# Side-chain swaps in an antibody Fv against ribosomal protein uS17

The target is small ribosomal subunit protein uS17 from Mycoplasmatota: MKRNQRKQLIGTVVSTKNAKTATVKVTSRFKHPLYHKSVIRHKKYHVHNFGELVANDGDRVQIIETRPLSALKRWRIVKIIERAK

The starting Fv, with heavy (HC) and light (LC) chains each numbered sequentially: VH: QVQLVQSGAEVKKPGASVKVSCKASGYTFTNLIMHWVRQAPGQGLEWMGRINPNKGETKYAPRLQDRVTMTRDTSTSTVYMELSSLRSEDTAVYYCARLGGYLEPTSYWGQGTTVTVSS VL: DVVMTQSPLSLPVTLGQPASISCKSSQSLVNEYGLNSLNWFQQRPGQSPRRLIYEASNRVSGVPDRFSGSGSGTDFTLKISRVEAEDVGVYYCMQSFELPYTFGQGTRLEIK

Predicted complex (target, then binder):
């Protein structure tokens, strides 16, 4: 088993007010089995937002899970996919 | 492929200013911080500062902050470093550098620009 | 400013033998993620620097596996398991924990 595989998600930056963190919203859709309509789920992640990639509110970003030894934050931004308009 | 191409060598007198350019290609210019690092003859590396080319925000080494200005032109994907009130100890090779990026810790450096300050 | 101290400053090595370079920081380089913000760069004669190691122990893609980094906190080591002629140059540690980024003095590796 490879121990270095890490979960990656795509989301939108919704806050960068903290100096070194961003809040990234990841949206998923599924069909509700009872109502037969699309149901939207959102999950917010607190991610690292300093260093060589600097994300802004509204940017579409790819985030990666940090190593298990990281006690404070589980995610960092690895790519800015699309800048906010 | 990522390339950083710098302007040519300069010879300056003490008290003058120099402006070195660095043209970036092979990536989205506005997404990544650009750094400037210099190296005096026979000496080690000194970090001078960085610029966020998206917003133009800068951070400078405290030792240089009263004399250095970094700017960029997004239409040409070019960053500039200007050092004023030149002294002989400013004689160095000046590098622009991208010190990371998209899942890639590979550094990319310009070829260096020699600035010689002499009377 | 974080002071980075390298030793030795000059390192003559016989081809095929190991080499080891020490780098010490004036404060811990462990960031809020538990990662060491320590980098190793190589500068070959007449060339621009290139990064070899990031986060103290991770090789940059394309760097030979004879290069390895180790250490944590304030004490770090770069090792070359079997020195080759192309390894001649100056090696710098650099902290990226806080601005201003700071380099060690450099270690000149040469073949004797």
């Amino acid at each position: 088993m490879k121990r270095n595989q890490r979960k990656q998600l795509i989301g939108t930056v919704v806050s960068t007010k903290n100096a070194k963190t961003a809040t990234v919203k990841v949206t998923s859709r599924f069909k509700h089995p009872l109502y037969h309509k699309s149901v939207i789920r959102h999950k917010k992640y607190h991610v690292h937002n300093f260093g060589e990639l600097v994300a802004n509110d509204g940017d579409r970003v790819q985030i990666i899970e940090t190593r298990p030894l990281s006690a404070l934050k589980r995610w960092r931004i690895v790519k800015i996919i699309e800048r906010a308009k | 492929q990522v390339q950083l191409v710098q302007s040519g060598a300069e010879v300056k007198k003490p008290g003058a200013s120099v402006k070195v350019s660095c043209k970036a290609s092979g990536y989205t210019f506005t997404n990544l911080i650009m750094h400037w690092v210099r190296q005096a003859p026979g000496q080690g590396l000194e970090w001078m500062g960085r610029i966020n080319p998206n917003k133009g925000e800068t951070k400078y080494a405290p030792r240089l902050q009263d004399r250095v200005t970094m700017t960029r032109d997004t239409s040409t994907s070019t960053v500039y470093m200007e050092l004023s009130s030149l002294r002989s100890e400013d004689t160095a090779v000046y590098y622009c550098a991208r010190l990371g990026g998209y899942l890639e810790p590979t550094s990319y450096w310009g070829q260096g620009t020699t600035v010689t300050v002499s009377s | 400013d974080v002071v980075m101290t390298q030793s030795p400053l000059s390192l003559p090595v016989t081809l095929g033998q190991p080499a080891s370079i020490s780098c010490k920081s004036s404060q811990s380089l462990v960031n809020e993620y538990g990662l060491n913000s320590l980098n190793w760069f190589q500068q070959r004669p007449g060339q621009s620097p290139r990064r070899l190691i990031y986060e103290a122990s991770n090789r940059v893609s394309g760097v030979p596996d004879r290069f390895s980094g180790s250490g944590s906190g304030t004490d770090f080591t770069l090792k070359i398991s079997r020195v080759e002629a192309e390894d001649v140059g100056v090696y710098y540690c650099m902290q990226s924990f806080e601005l201003p980024y700071t380099f060690g003095q450099g270690t000149r590796l040469e073949i004797k």

All structures and effects on binding described here are computed predictions rather than measurements.

## HC G100→E

When HC G100→E is introduced into the starting design, the first template, predicted binding declines. This CDR-H3 glycine grazes target E52, and the variant cannot be placed reliably. A glutamate here probably brings both crowding and like charge to the target's carboxylate.

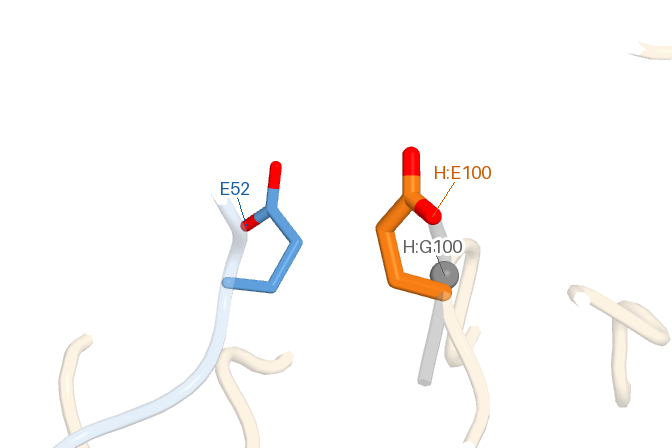
HC G100→E beside target E52, with the old side chain gray, the new one orange and the target blue. Here and below, any dashes link polar atoms that lie close in one sampled model; some don't hold up in repeat predictions, and the text doesn't count them.

## HC G100→D / LC E32→T

The HC G100→D / LC E32→T variant is predicted to perform worse than the template. LC E32, in CDR-L1, originally brushes target K20 and F50, and the variant's pose is uncertain. Another acid near target E52 is a plausible cause, although the two swaps are not separated.

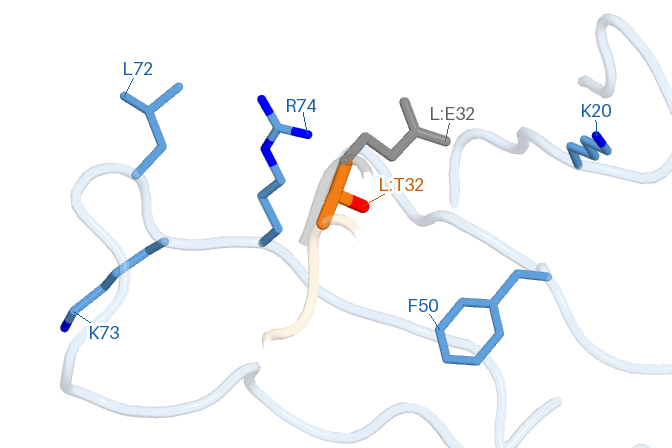
LC E32→T with target K20, F50, L72, K73 and R74.

## HC G100→N

Swapped into the template, HC G100→N impairs modelled binding. Asparagine is neutral, yet it too leaves the complex without a dependable pose. Charge alone therefore seems insufficient as an explanation, and the loop may need glycine's small size or backbone freedom beside target E52.

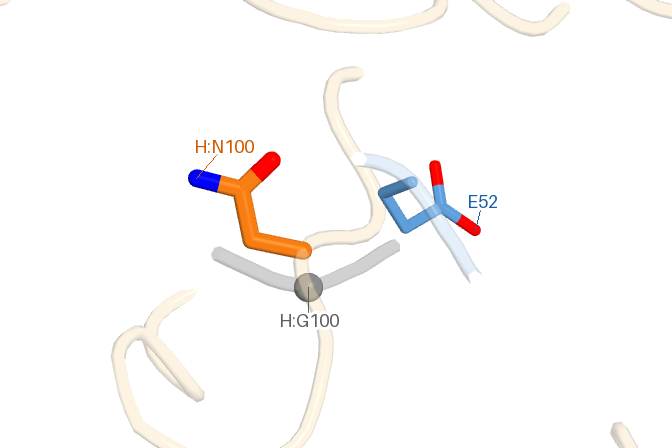
HC G100→N with target E52.

## HC L99→K

In predicted binding, the HC L99→K variant is impaired. The CDR-H3 leucine only skims target E52. Lysine could in principle pair with that acid, but no reliable arrangement emerges, perhaps because its charge is costly to bury here.

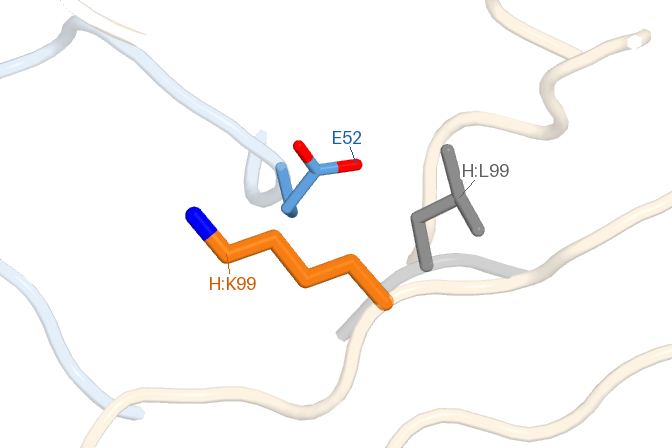
HC L99→K with target E52.

## HC H35→R / HC Y102→A

Against the template, HC H35→R / HC Y102→A is predicted to make a poorer binder. HC H35 in CDR-H1 originally hydrogen-bonds to and rests against target E52, while HC Y102 in CDR-H3 lies against target K79. The variant has no trustworthy pose. Arginine may be too long for the histidine's place, and alanine removes an aromatic surface, so either could be responsible.

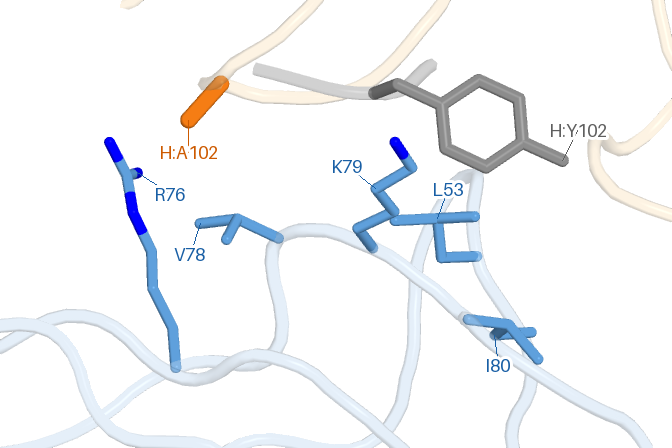
HC Y102→A, laid onto the template's pose, with target L53, R76, V78, K79 and I80.

## HC L99→I / LC Y101→T

When HC L99→I / LC Y101→T enters the template, computed binding declines. The new contacts cannot be assigned, but both original residues meet target E52, the leucine marginally and the CDR-L3 tyrosine through a hydrogen bond. Threonine is probably too short to keep that bond, though isoleucine's branching may also matter.

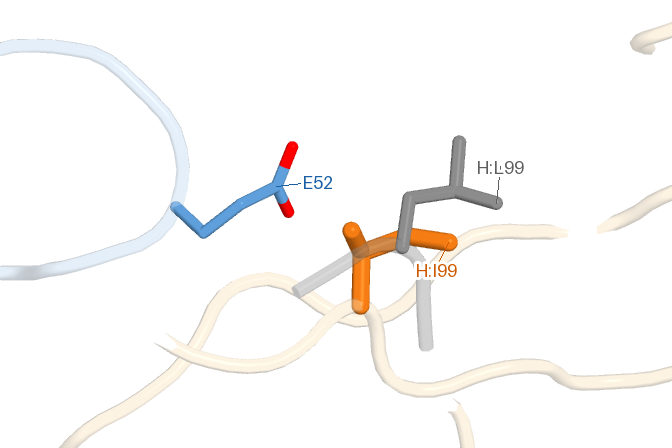
HC L99→I with target E52.

## LC E32→M

The LC E32→M variant is expected to perform on par with the template. Glancing contacts with target K20 and F50 give way to an equally faint one with target R74, suggesting that this position contributes little in the present pose. The starting design remains the template.

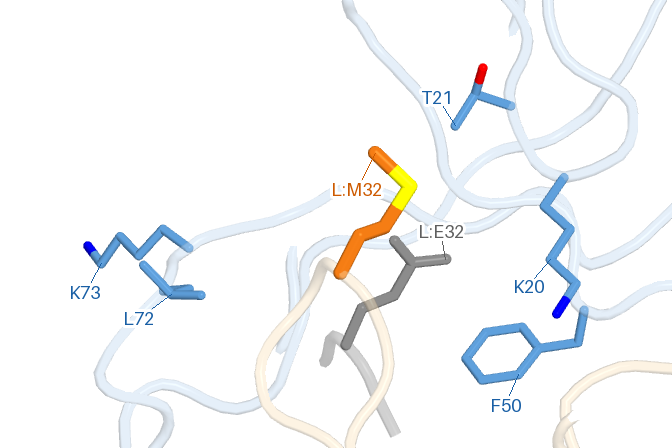
LC E32→M with target K20, T21, F50, L72 and K73.

## HC L99→F

Placed in the template, HC L99→F greatly boosts predicted binding. Phenylalanine presses against target E52, which leucine scarcely reaches, and the pose shifts. HC L32 now also meets target E52, while in CDR-H2, HC N52 hydrogen-bonds to target N56 and HC K55 settles against it. The broad ring plausibly fills space that leucine, isoleucine and lysine cannot. This variant becomes the template.

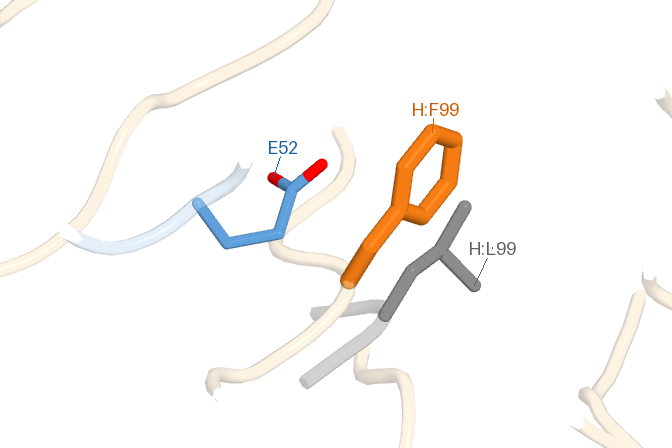
HC L99→F with target E52.

## HC I33→P / HC N54→S

In modelled binding, the HC I33→P / HC N54→S variant is severely impaired. In the template, HC I33 of CDR-H1 shares a main-chain hydrogen bond with target E52 and nestles against target E52 and V54. HC N54 of CDR-H2 hydrogen-bonds to target N56 and contacts target R83. No credible pose remains after the swaps. Proline lacks an amide hydrogen and serine has less reach, so both attachments may suffer.

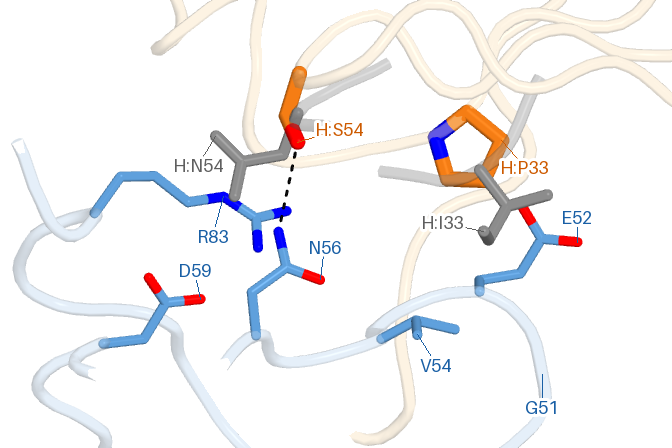
HC I33→P / HC N54→S with target G51, E52, V54, N56, D59 and R83.

## HC I33→Y

Relative to the template, HC I33→Y is predicted to leave a weaker binder. Tyrosine keeps the main-chain bond and the packing against target E52 and V54, but its neighbours rearrange. HC N31 trades a hydrogen bond to the backbone of target I80 for bonds to target V54 and R83. HC N52 gains contact with target V54, but both it and HC E57 lose their bonds to target N56. The larger ring may be displacing CDR-H2.

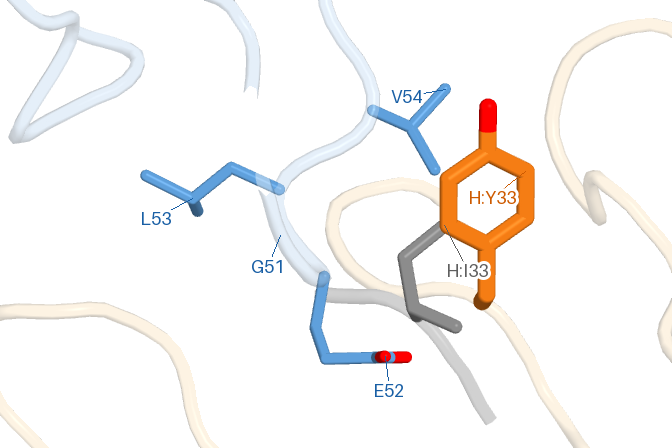
HC I33→Y with target G51, E52, L53 and V54.

## LC F97→W / LC E98→D

When LC F97→W / LC E98→D is introduced into the template, predicted binding improves. Both original CDR-L3 residues lie at the fringe of target K20 and F50. Tryptophan stays peripheral, whereas aspartate forms a salt bridge with target K20. Elsewhere, HC N52 loses its bond to target N56. The shorter acid may present its charge better to the lysine, but this round isolates neither swap. Both are carried forward.

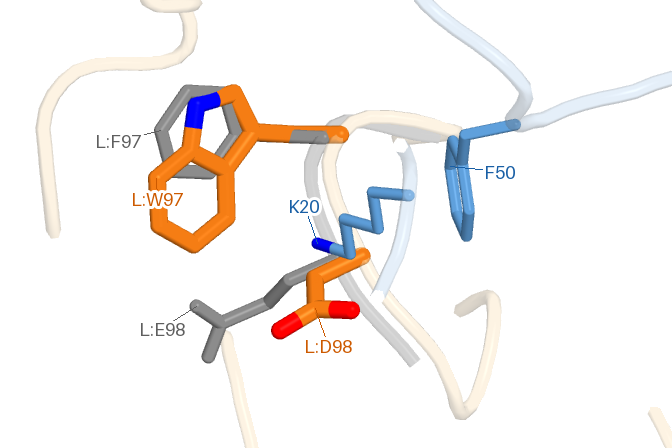
LC F97→W / LC E98→D with target K20 and F50.

## LC Y33→L / LC L35→I

The LC Y33→L / LC L35→I variant is computed to perform better than the template. In CDR-L1, LC L33 keeps the tyrosine's contacts with target H48 and R74 and adds target K73 and R76, while LC I35 largely withdraws from target R76. LC E32 gains packing and a salt bridge with target K73. A compact leucine may fit better among the aliphatic stems of these basic residues, though credit belongs to the pair. Both swaps join the template.

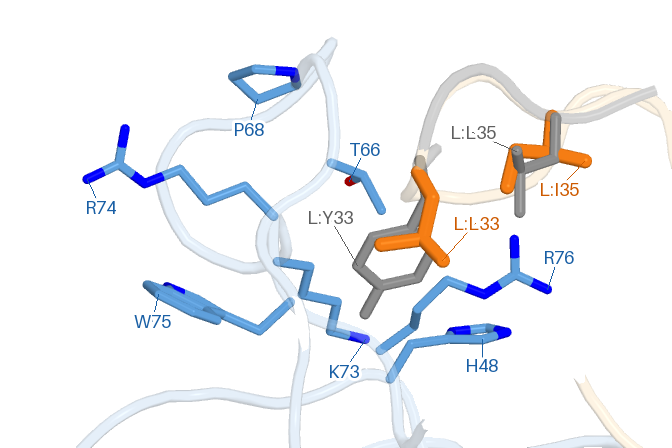
LC Y33→L / LC L35→I with target H48, T66, P68, K73, R74, W75 and R76.

## LC L33→E / LC G34→F

Swapped into the template, LC L33→E / LC G34→F weakens expected binding. Glutamate retains contact with target H48 and R76 but loses target K73 and R74. Phenylalanine lies against target R67, P68 and L69, where glycine only grazes the last, and HC N52 gains a hydrogen bond to the backbone of target V54. These additions apparently fail to offset the lost leucine packing or glycine flexibility.

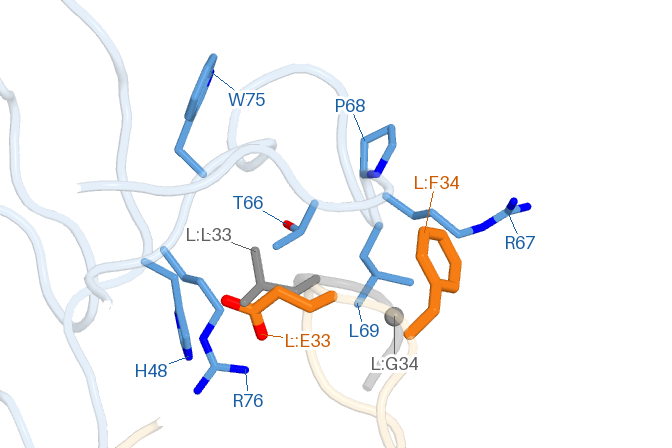
LC L33→E / LC G34→F with target H48, T66, R67, P68, L69, W75 and R76.

## HC Y102→I / LC E32→Y

Predicted binding of the HC Y102→I / LC E32→Y variant is essentially unchanged. Isoleucine still contacts target R76 and V78, but loses target I64 and the hydrogen bond to target R6. LC Y32 gives up the salt bridge to target K73 for packing against target H48 and R74 and a backbone hydrogen bond with the latter. Gains and losses may cancel, and the template is kept.

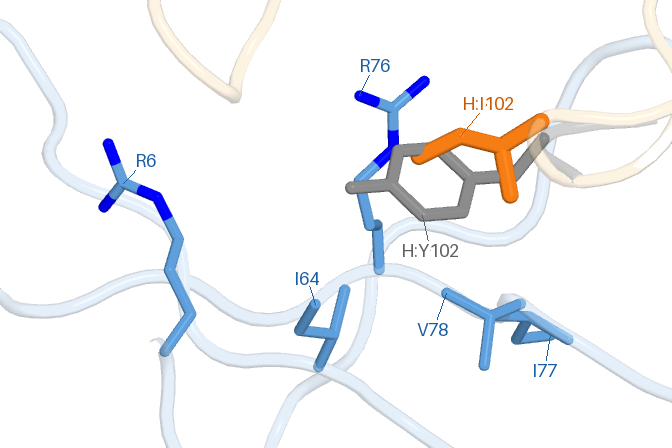
HC Y102→I with target R6, I64, R76, I77 and V78.

## HC I33→P

Against the template, HC I33→P alone is predicted to give a poorer binder. Proline still touches target E52 but loses the main-chain bond, as its missing amide hydrogen would suggest, along with contact to target V54. The links from HC E57 to target N56 and from LC E32 to target K73 also disappear, implying that this position helps seat both chains.

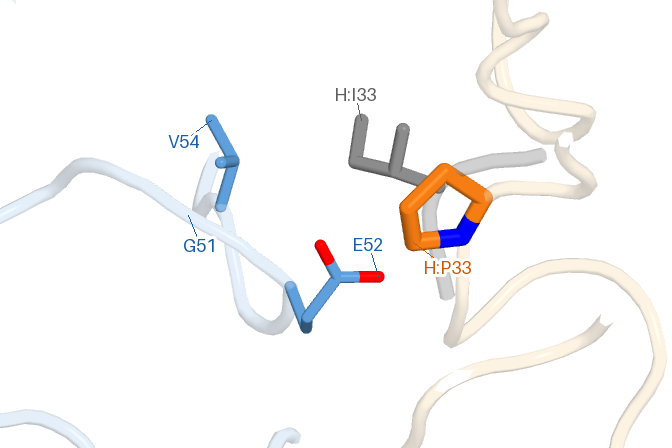
HC I33→P with target G51, E52 and V54.

## The resulting design and the target's preferences

The best design carries HC L99→F and LC Y33→L / L35→I / F97→W / E98→D. Its interface is modelled with confidence, and it is predicted to bind far better than the start.

Its sequence is: VH: QVQLVQSGAEVKKPGASVKVSCKASGYTFTNLIMHWVRQAPGQGLEWMGRINPNKGETKYAPRLQDRVTMTRDTSTSTVYMELSSLRSEDTAVYYCARFGGYLEPTSYWGQGTTVTVSS VL: DVVMTQSPLSLPVTLGQPASISCKSSQSLVNELGINSLNWFQQRPGQSPRRLIYEASNRVSGVPDRFSGSGSGTDFTLKISRVEAEDVGVYYCMQSWDLPYTFGQGTRLEIK

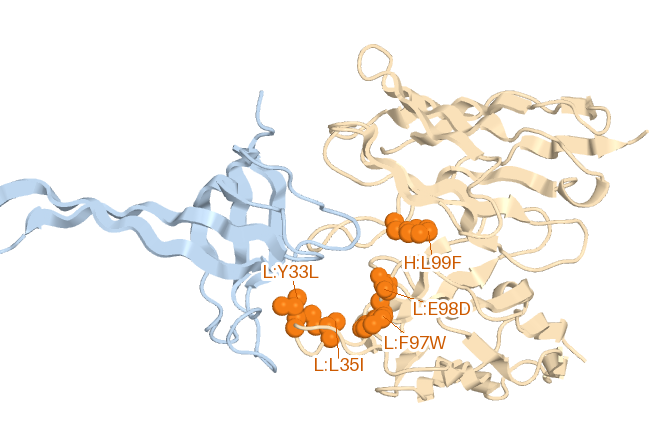
The final complex, with the target pale blue, the binder pale orange and side chains that differ from the start as orange spheres.

The predictions favor a binder that surrounds target E52, with hydrogen bonds from HC H35, LC Y101 and the backbone of HC I33, an aromatic ring at HC position 99 and glycine at HC position 100. Nearby, polar HC N54 and HC E57 hold target N56, and HC Y102 and HC L103 cover target V78. The target's basic surface is best met by a compact hydrophobic residue at LC position 33, with aspartate at LC position 98 facing target K20, although both preferences rest on paired swaps. LC position 32 appears more tolerant. The predictions disfavor acids or asparagine at HC position 100, lysine at HC position 99, and proline or tyrosine at HC position 33.